# Design review: a nanobody against an Spx/MgsR family regulator

The target is an Spx/MgsR family transcriptional regulator from Bacillota, or possibly one domain of it.

Target sequence: MKALLIGYKSCSTCKKTEKFLEEKKIDYKFQDVKEEKPEKDQIKDLYEKSGLEIKKFFNTSGQIYRKLNLKDKLKDMTEDEKLDLLASDGMLLKRPILVYGDDVVVGRLNIEKYFEK

Starting nanobody, numbered sequentially along the chain: EVQLVESGGGLVQPGGSLRLSCAASGRTSNTVFMGWYRQAPGKGRELVAGILSTGLILGYADSVKGRFTISRDNAKNTLYLQMNSLRPEDTAVYYCAFIAYYESEDGDDVVEYWGQGTLVTVSS

Modelled complex:
Amino acid sequence: MKALLIGYKSCSTCKKTEKFLEEKKIDYKFQDVKEEKPEKDQIKDLYEKSGLEIKKFFNTSGQIYRKLNLKDKLKDMTEDEKLDLLASDGMLLKRPILVYGDDVVVGRLNIEKYFEK
Amino acid sequence: EVQLVESGGGLVQPGGSLRLSCAASGRTSNTVFMGWYRQAPGKGRELVAGILSTGLILGYADSVKGRFTISRDNAKNTLYLQMNSLRPEDTAVYYCAFIAYYESEDGDDVVEYWGQGTLVTVSS
């Protein structure tokens, strides 16, 4: 079974996650959020399969999230508008995201936990 | 680097209109956000309106909703702010800003480019 790891190639957290998957011998493909930007349909599928709140899919540690005050702006947006926003710029997407079978796991530590059970 | 030049400011009576322009030149690739900010005397700089490089509008400051409109012309690489029904409290220096990503170890770093500002004075 082949995993999909969605992230940014220069991101240290994403690189650490790749090393973790390789050490665990998990077969995976890497999707770079800039070179292969996730489109709205893909993001919607990730969101729906994850069972997480849509807010968890935003890169809240990023400078652009803070400089645009997205914390406050998201409060006034519909779910569809939030999906449009995430699709507008792959760097707004929280990373890394693991897709493994039917499971969607967001964040390095959660991905590591996923494989520890 | 990016160079930004604002124009269109001036003196206008309450209820009047102005259209601000921000002409961008240089390398505008990797721009993610373009916005208008303003700074009134004795106050901090506030975001008035913003638009993403994809055209998605991030809304307006509550104080300008329904009166101001942000737009852009991609062919001319120009950002606009149409200001209608101007009030004395809109008096400020208006700045154009572009935010772009740049290569860094974590990839989350941005650079901000700012224009020189254009003064808008609304008074009788």

All structures and outcomes here are computed predictions, and none has been confirmed by experiment.

Mutant 1. The prediction for G107S is a neutral change. Gly107, in the nanobody's CDR3, only grazes target Tyr8, Met91 and Arg95, whereas serine forms a backbone hydrogen bond to Tyr8. Nearby, binder Asp108 gains contact with target Met91, but binder Val110 loses its backbone hydrogen bond to target Gln63. The gains and the loss may cancel, and the starting design remains the parent.

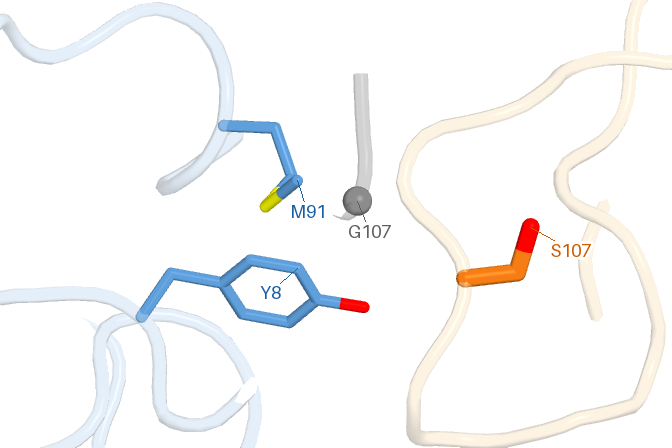
G107S beside target Tyr8 and Met91, with the old side chain in gray, the new one in orange and target residues in blue. In every panel, a dashed line is a polar contact in that particular model; only those that persist from model to model count as bonds in the text.

Mutant 2. Compared with the parent, L56F is predicted to bind better. Leu56 in CDR2 rests against target Leu85, and phenylalanine keeps that contact while also reaching Met77 and Asp84. The larger ring probably covers more of the nonpolar surface around this helix. L56F is carried forward.

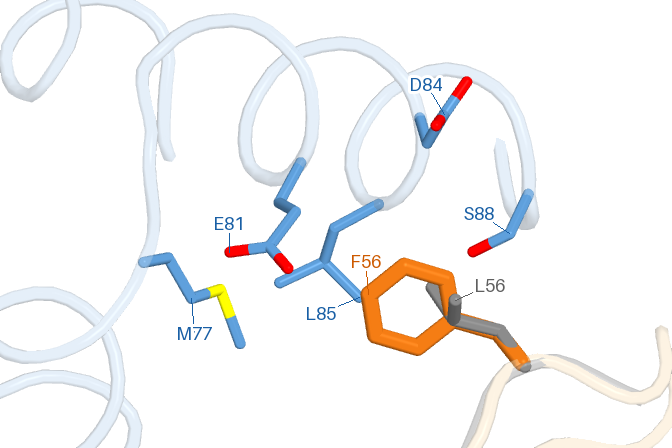
L56F with target Met77, Glu81, Asp84, Leu85 and Ser88.

Mutant 3. L52K sharply reduces predicted binding. Leu52 in CDR2 lies just within reach of target Leu68, Leu85 and Ser88. With lysine there is no reliable model of the complex, so its contacts are unknown. A plausible cause is the cost of burying a charge beside the target's leucines.

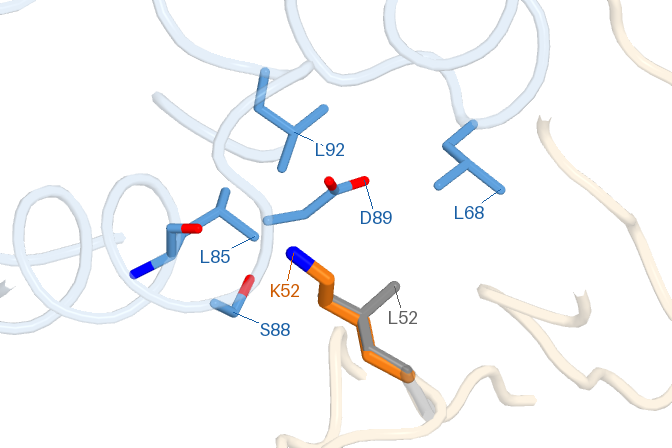
L52K laid onto the parent's pose, with target Leu68, Leu85, Ser88, Asp89 and Leu92.

Mutant 4. In the F33E mutant, modelled recognition of the target is far poorer than in the parent. Phe33 in CDR1 sits against target Leu68, while the glutamate version finds no convincing way to dock. Replacing the ring with a carboxylate presumably removes a hydrophobic contact and puts a charge where it is poorly solvated.

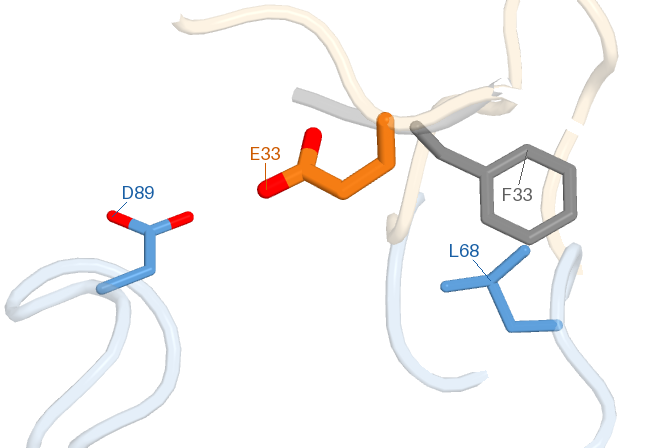
F33E laid onto the parent's pose, with target Leu68 and Asp89.

Mutant 5. Once F56Q is in the sequence, affinity is expected to be much lower. The parent's ring lies across target Met77, Asp84 and Leu85, and glutamine yields no trustworthy complex. Glutamine is long enough to reach this patch, so its polarity is the likelier problem.

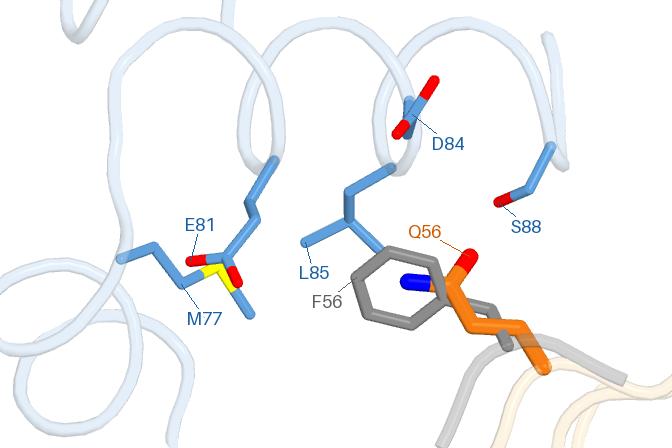
F56Q with target Met77, Glu81, Asp84, Leu85 and Ser88.

Mutant 6. Here D106S keeps predicted binding steady. Asp106 in CDR3 hydrogen-bonds to the backbone of target Ser12 and, through its own backbone, to Arg95. Serine merely brushes Tyr8 and Ser10. Binder Asp108 also loses its hydrogen bond to target Asn59 and its contact with Gly62, and binder Leu58 parts from target Leu70. These interactions appear to contribute little, and the parent is retained.

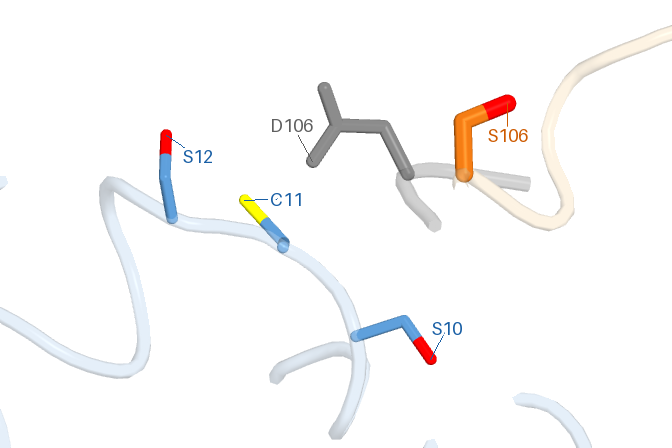
D106S with target Ser10, Cys11 and Ser12.

Mutant 7. For D109E, the computed result is no real change. Aspartate and glutamate at this CDR3 position both hydrogen-bond to target Gln63. The site seems to have room for a longer side chain with the same acidic end, but Asp109 stays.

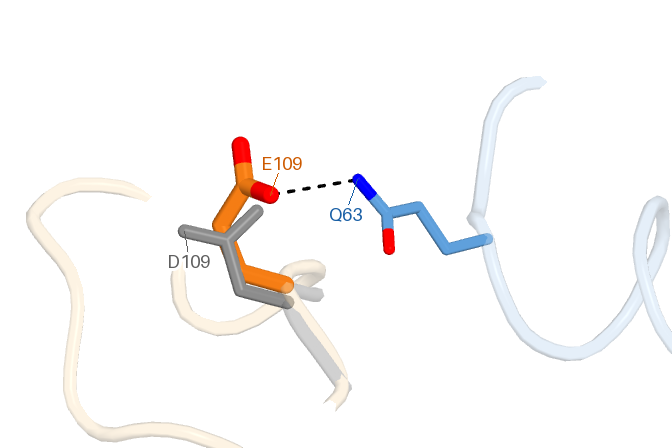
D109E with target Gln63.

Mutant 8. Against the parent, F33P is predicted to bind worse. The ring's contact with target Leu68 disappears, proline only skims target Asp89, and the nanobody docks in a different pose. Proline is nonpolar but short, and it constrains the backbone, so it probably cannot hold CDR1 against the target as phenylalanine does.

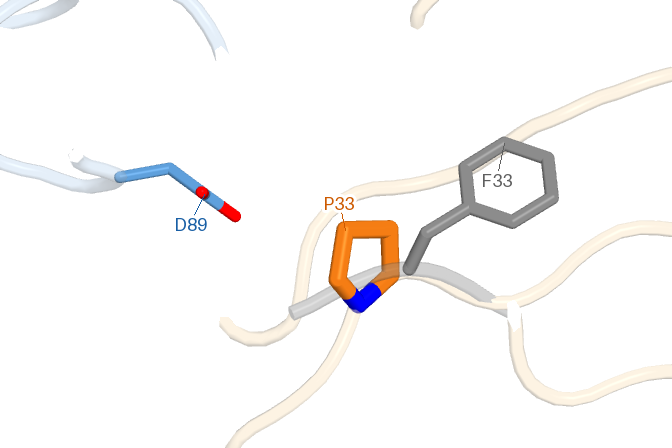
F33P with target Asp89, the old binder laid onto the new pose.

Mutant 9. F33Y greatly weakens modelled binding. Tyrosine keeps the kind of ring that meets target Leu68 in the parent, yet no dependable pose emerges. Its hydroxyl may lack room or a hydrogen-bonding partner. Together with the glutamate and proline results, this suggests that position 33 needs a large, wholly nonpolar side chain that fits closely.

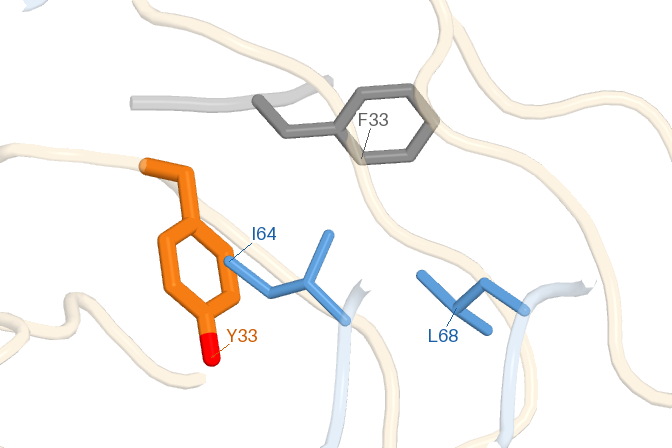
F33Y with target Ile64 and Leu68.

Mutant 10. With T54S, predicted recognition improves over the parent. Threonine and serine at this CDR2 position both sit against target Ser88, and elsewhere binder Asp106 loses its hydrogen bond to the backbone of target Ser12. The contacts do not explain the gain, though dropping a methyl group might ease the fit. T54S joins L56F in the parent.

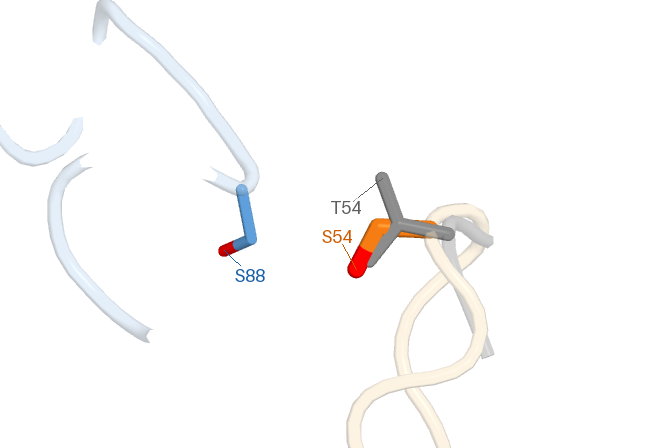
T54S with target Ser88.

Mutant 11. Once L52V is introduced, expected affinity is far lower. Leucine lightly touches target Leu68, Leu85 and Ser88, and the shorter valine no longer reaches Leu68. Binder Asp106 regains its hydrogen bond to target Ser12, and binder Asp108 forms a backbone-to-backbone bond with target Gln63, but these do not rescue the mutant. The contact changes are small for so large a drop. Valine may leave a gap, which would mean that position 52 needs reach as well as the nonpolar character that lysine lacks.

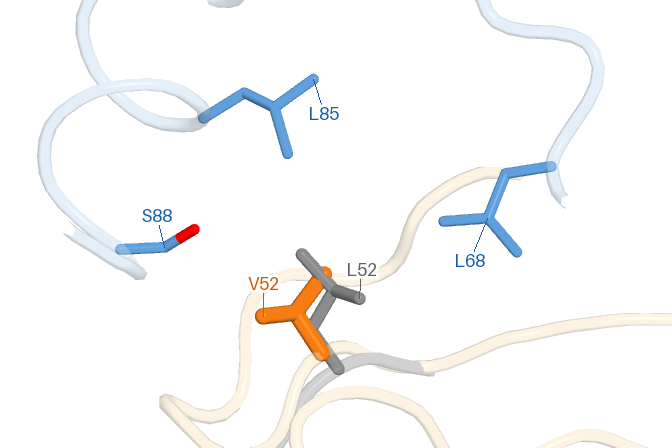
L52V with target Leu68, Leu85 and Ser88.

Mutant 12. Here F56D lowers predicted binding severely. The ring's contacts with target Met77, Asp84 and Leu85 give way to a complex that cannot be placed with confidence. Aspartate offers little nonpolar surface and may be repelled by target Glu81 and Asp84. Since neutral glutamine also fares badly, the lost hydrophobic contact is the likely common cause.

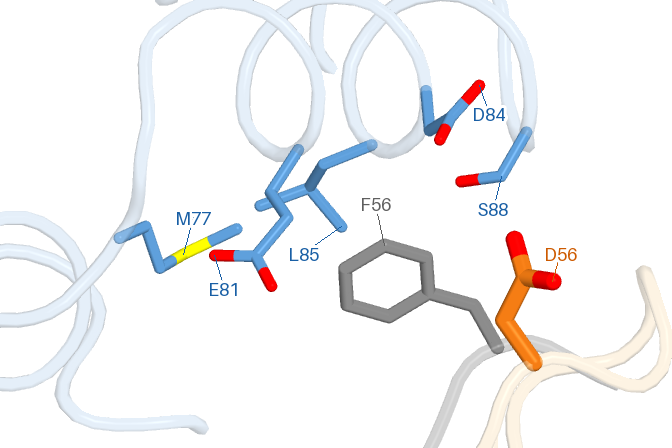
F56D with target Met77, Glu81, Asp84, Leu85 and Ser88.

Mutant 13. In the prediction, V110L is a neutral change. Both side chains at this CDR3 position lie against target Gln63, Ile64 and Lys67. The leucine mutant lacks the backbone hydrogen bond to Gln63, and binder Asp108 loses its interactions with target Asn59 and Gly62. The preserved packing may matter more than those bonds. Val110 is kept.

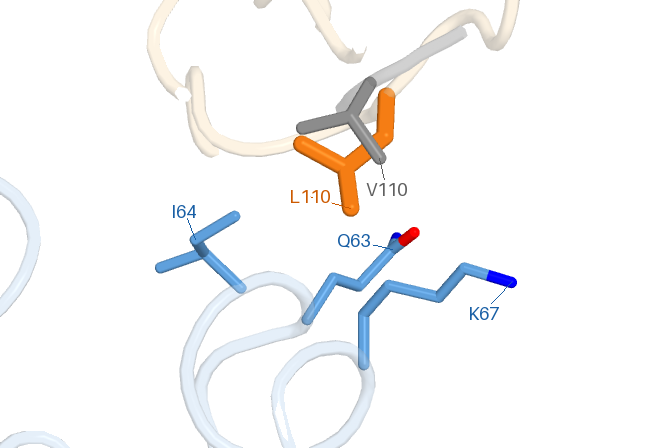
V110L with target Gln63, Ile64 and Lys67.

Mutant 14. Relative to the parent, L52M comes out better in modelled binding. Where leucine makes only glancing contact, methionine settles against target Leu85 and Ser88. Binder Leu58 gains contact with target Leu85 and binder Ile99 with target Ile64, while binder Asp108 leaves target Gly62. Longer than valine, more flexible than leucine and uncharged unlike lysine, methionine probably fills this space best. L52M is carried forward.

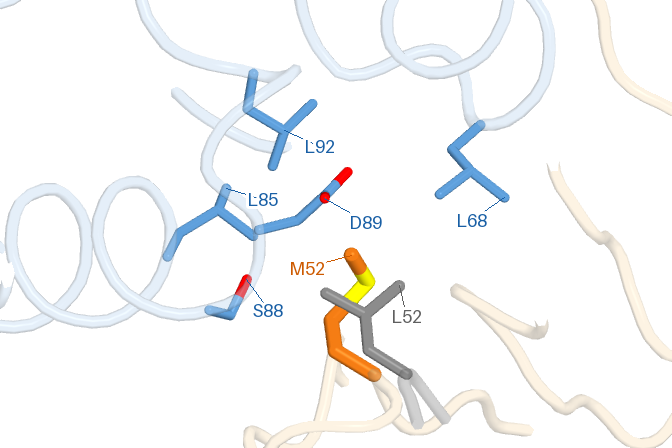
L52M with target Leu68, Leu85, Ser88, Asp89 and Leu92.

Mutant 15. V32I reduces predicted binding. Valine and isoleucine at this CDR1 position both contact target Ile64 and Asp89. Binder Tyr101 gains contact with target Lys34, but binder Ile99 loses its hold on target Ile64. The added bulk may crowd Ile99 away from the helix, and Val32 stays.

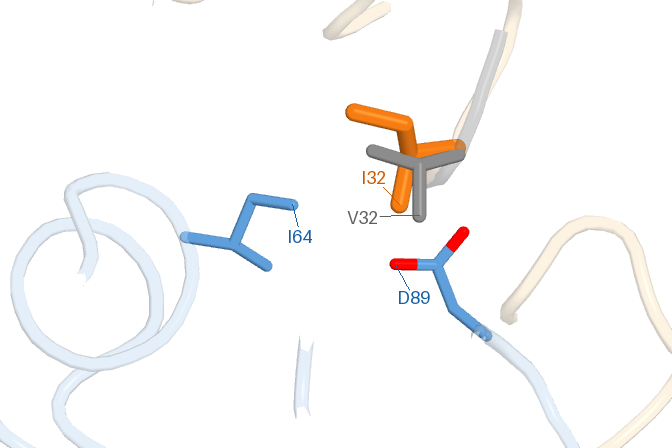
V32I with target Ile64 and Asp89.

The best design is mutant 14, which carries L52M+T54S+L56F, all in CDR2. It is predicted to bind far better than the starting nanobody, although confidence in its modelled interface is only moderate.

Final sequence: EVQLVESGGGLVQPGGSLRLSCAASGRTSNTVFMGWYRQAPGKGRELVAGIMSSGFILGYADSVKGRFTISRDNAKNTLYLQMNSLRPEDTAVYYCAFIAYYESEDGDDVVEYWGQGTLVTVSS

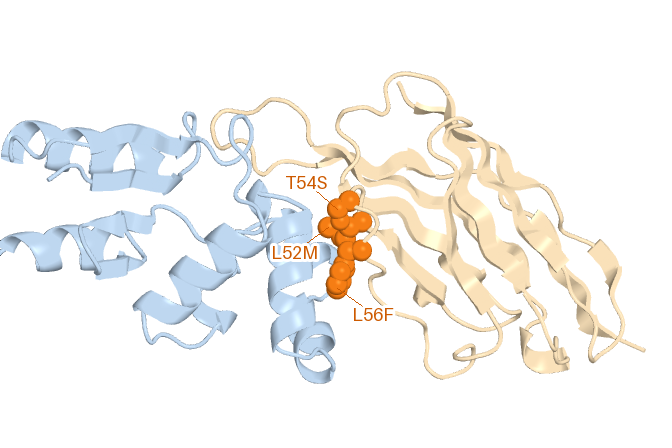
The final complex, with the target in pale blue, the binder in pale orange and the side chains that differ from the start as orange spheres.

The predictions favor a binder that fits nonpolar side chains closely against the target's helices around Ile64, Leu68, Leu85 and Ser88. In CDR2, that means a long, flexible, uncharged residue at 52, a small serine at 54, and an aromatic ring at 56 covering target Met77, Glu81, Asp84 and Leu85. Binder Leu58, which was not varied, spans target Leu68, Leu70, Lys73 and Leu85. In CDR1, they favor phenylalanine at 33 against target Leu68 and a compact valine at 32 beside target Ile64.

In CDR3, Ile99, Tyr101 and Val110 gather around target Ile64. Tyr101 hydrogen-bonds to target Asp89 and Asp109 to target Gln63, while Asp108 and Glu112 form salt bridges with target Arg95 and Lys67, respectively. The substitutions at binder positions 106, 107, 109 and 110 make little predicted difference, and several hydrogen bonds in this loop come and go without evident cost. The changes to avoid are charged or polar side chains at binder positions 33 and 56, including even the hydroxyl of tyrosine at 33, as well as proline at 33, a charged or shorter residue at 52, and extra bulk at 32.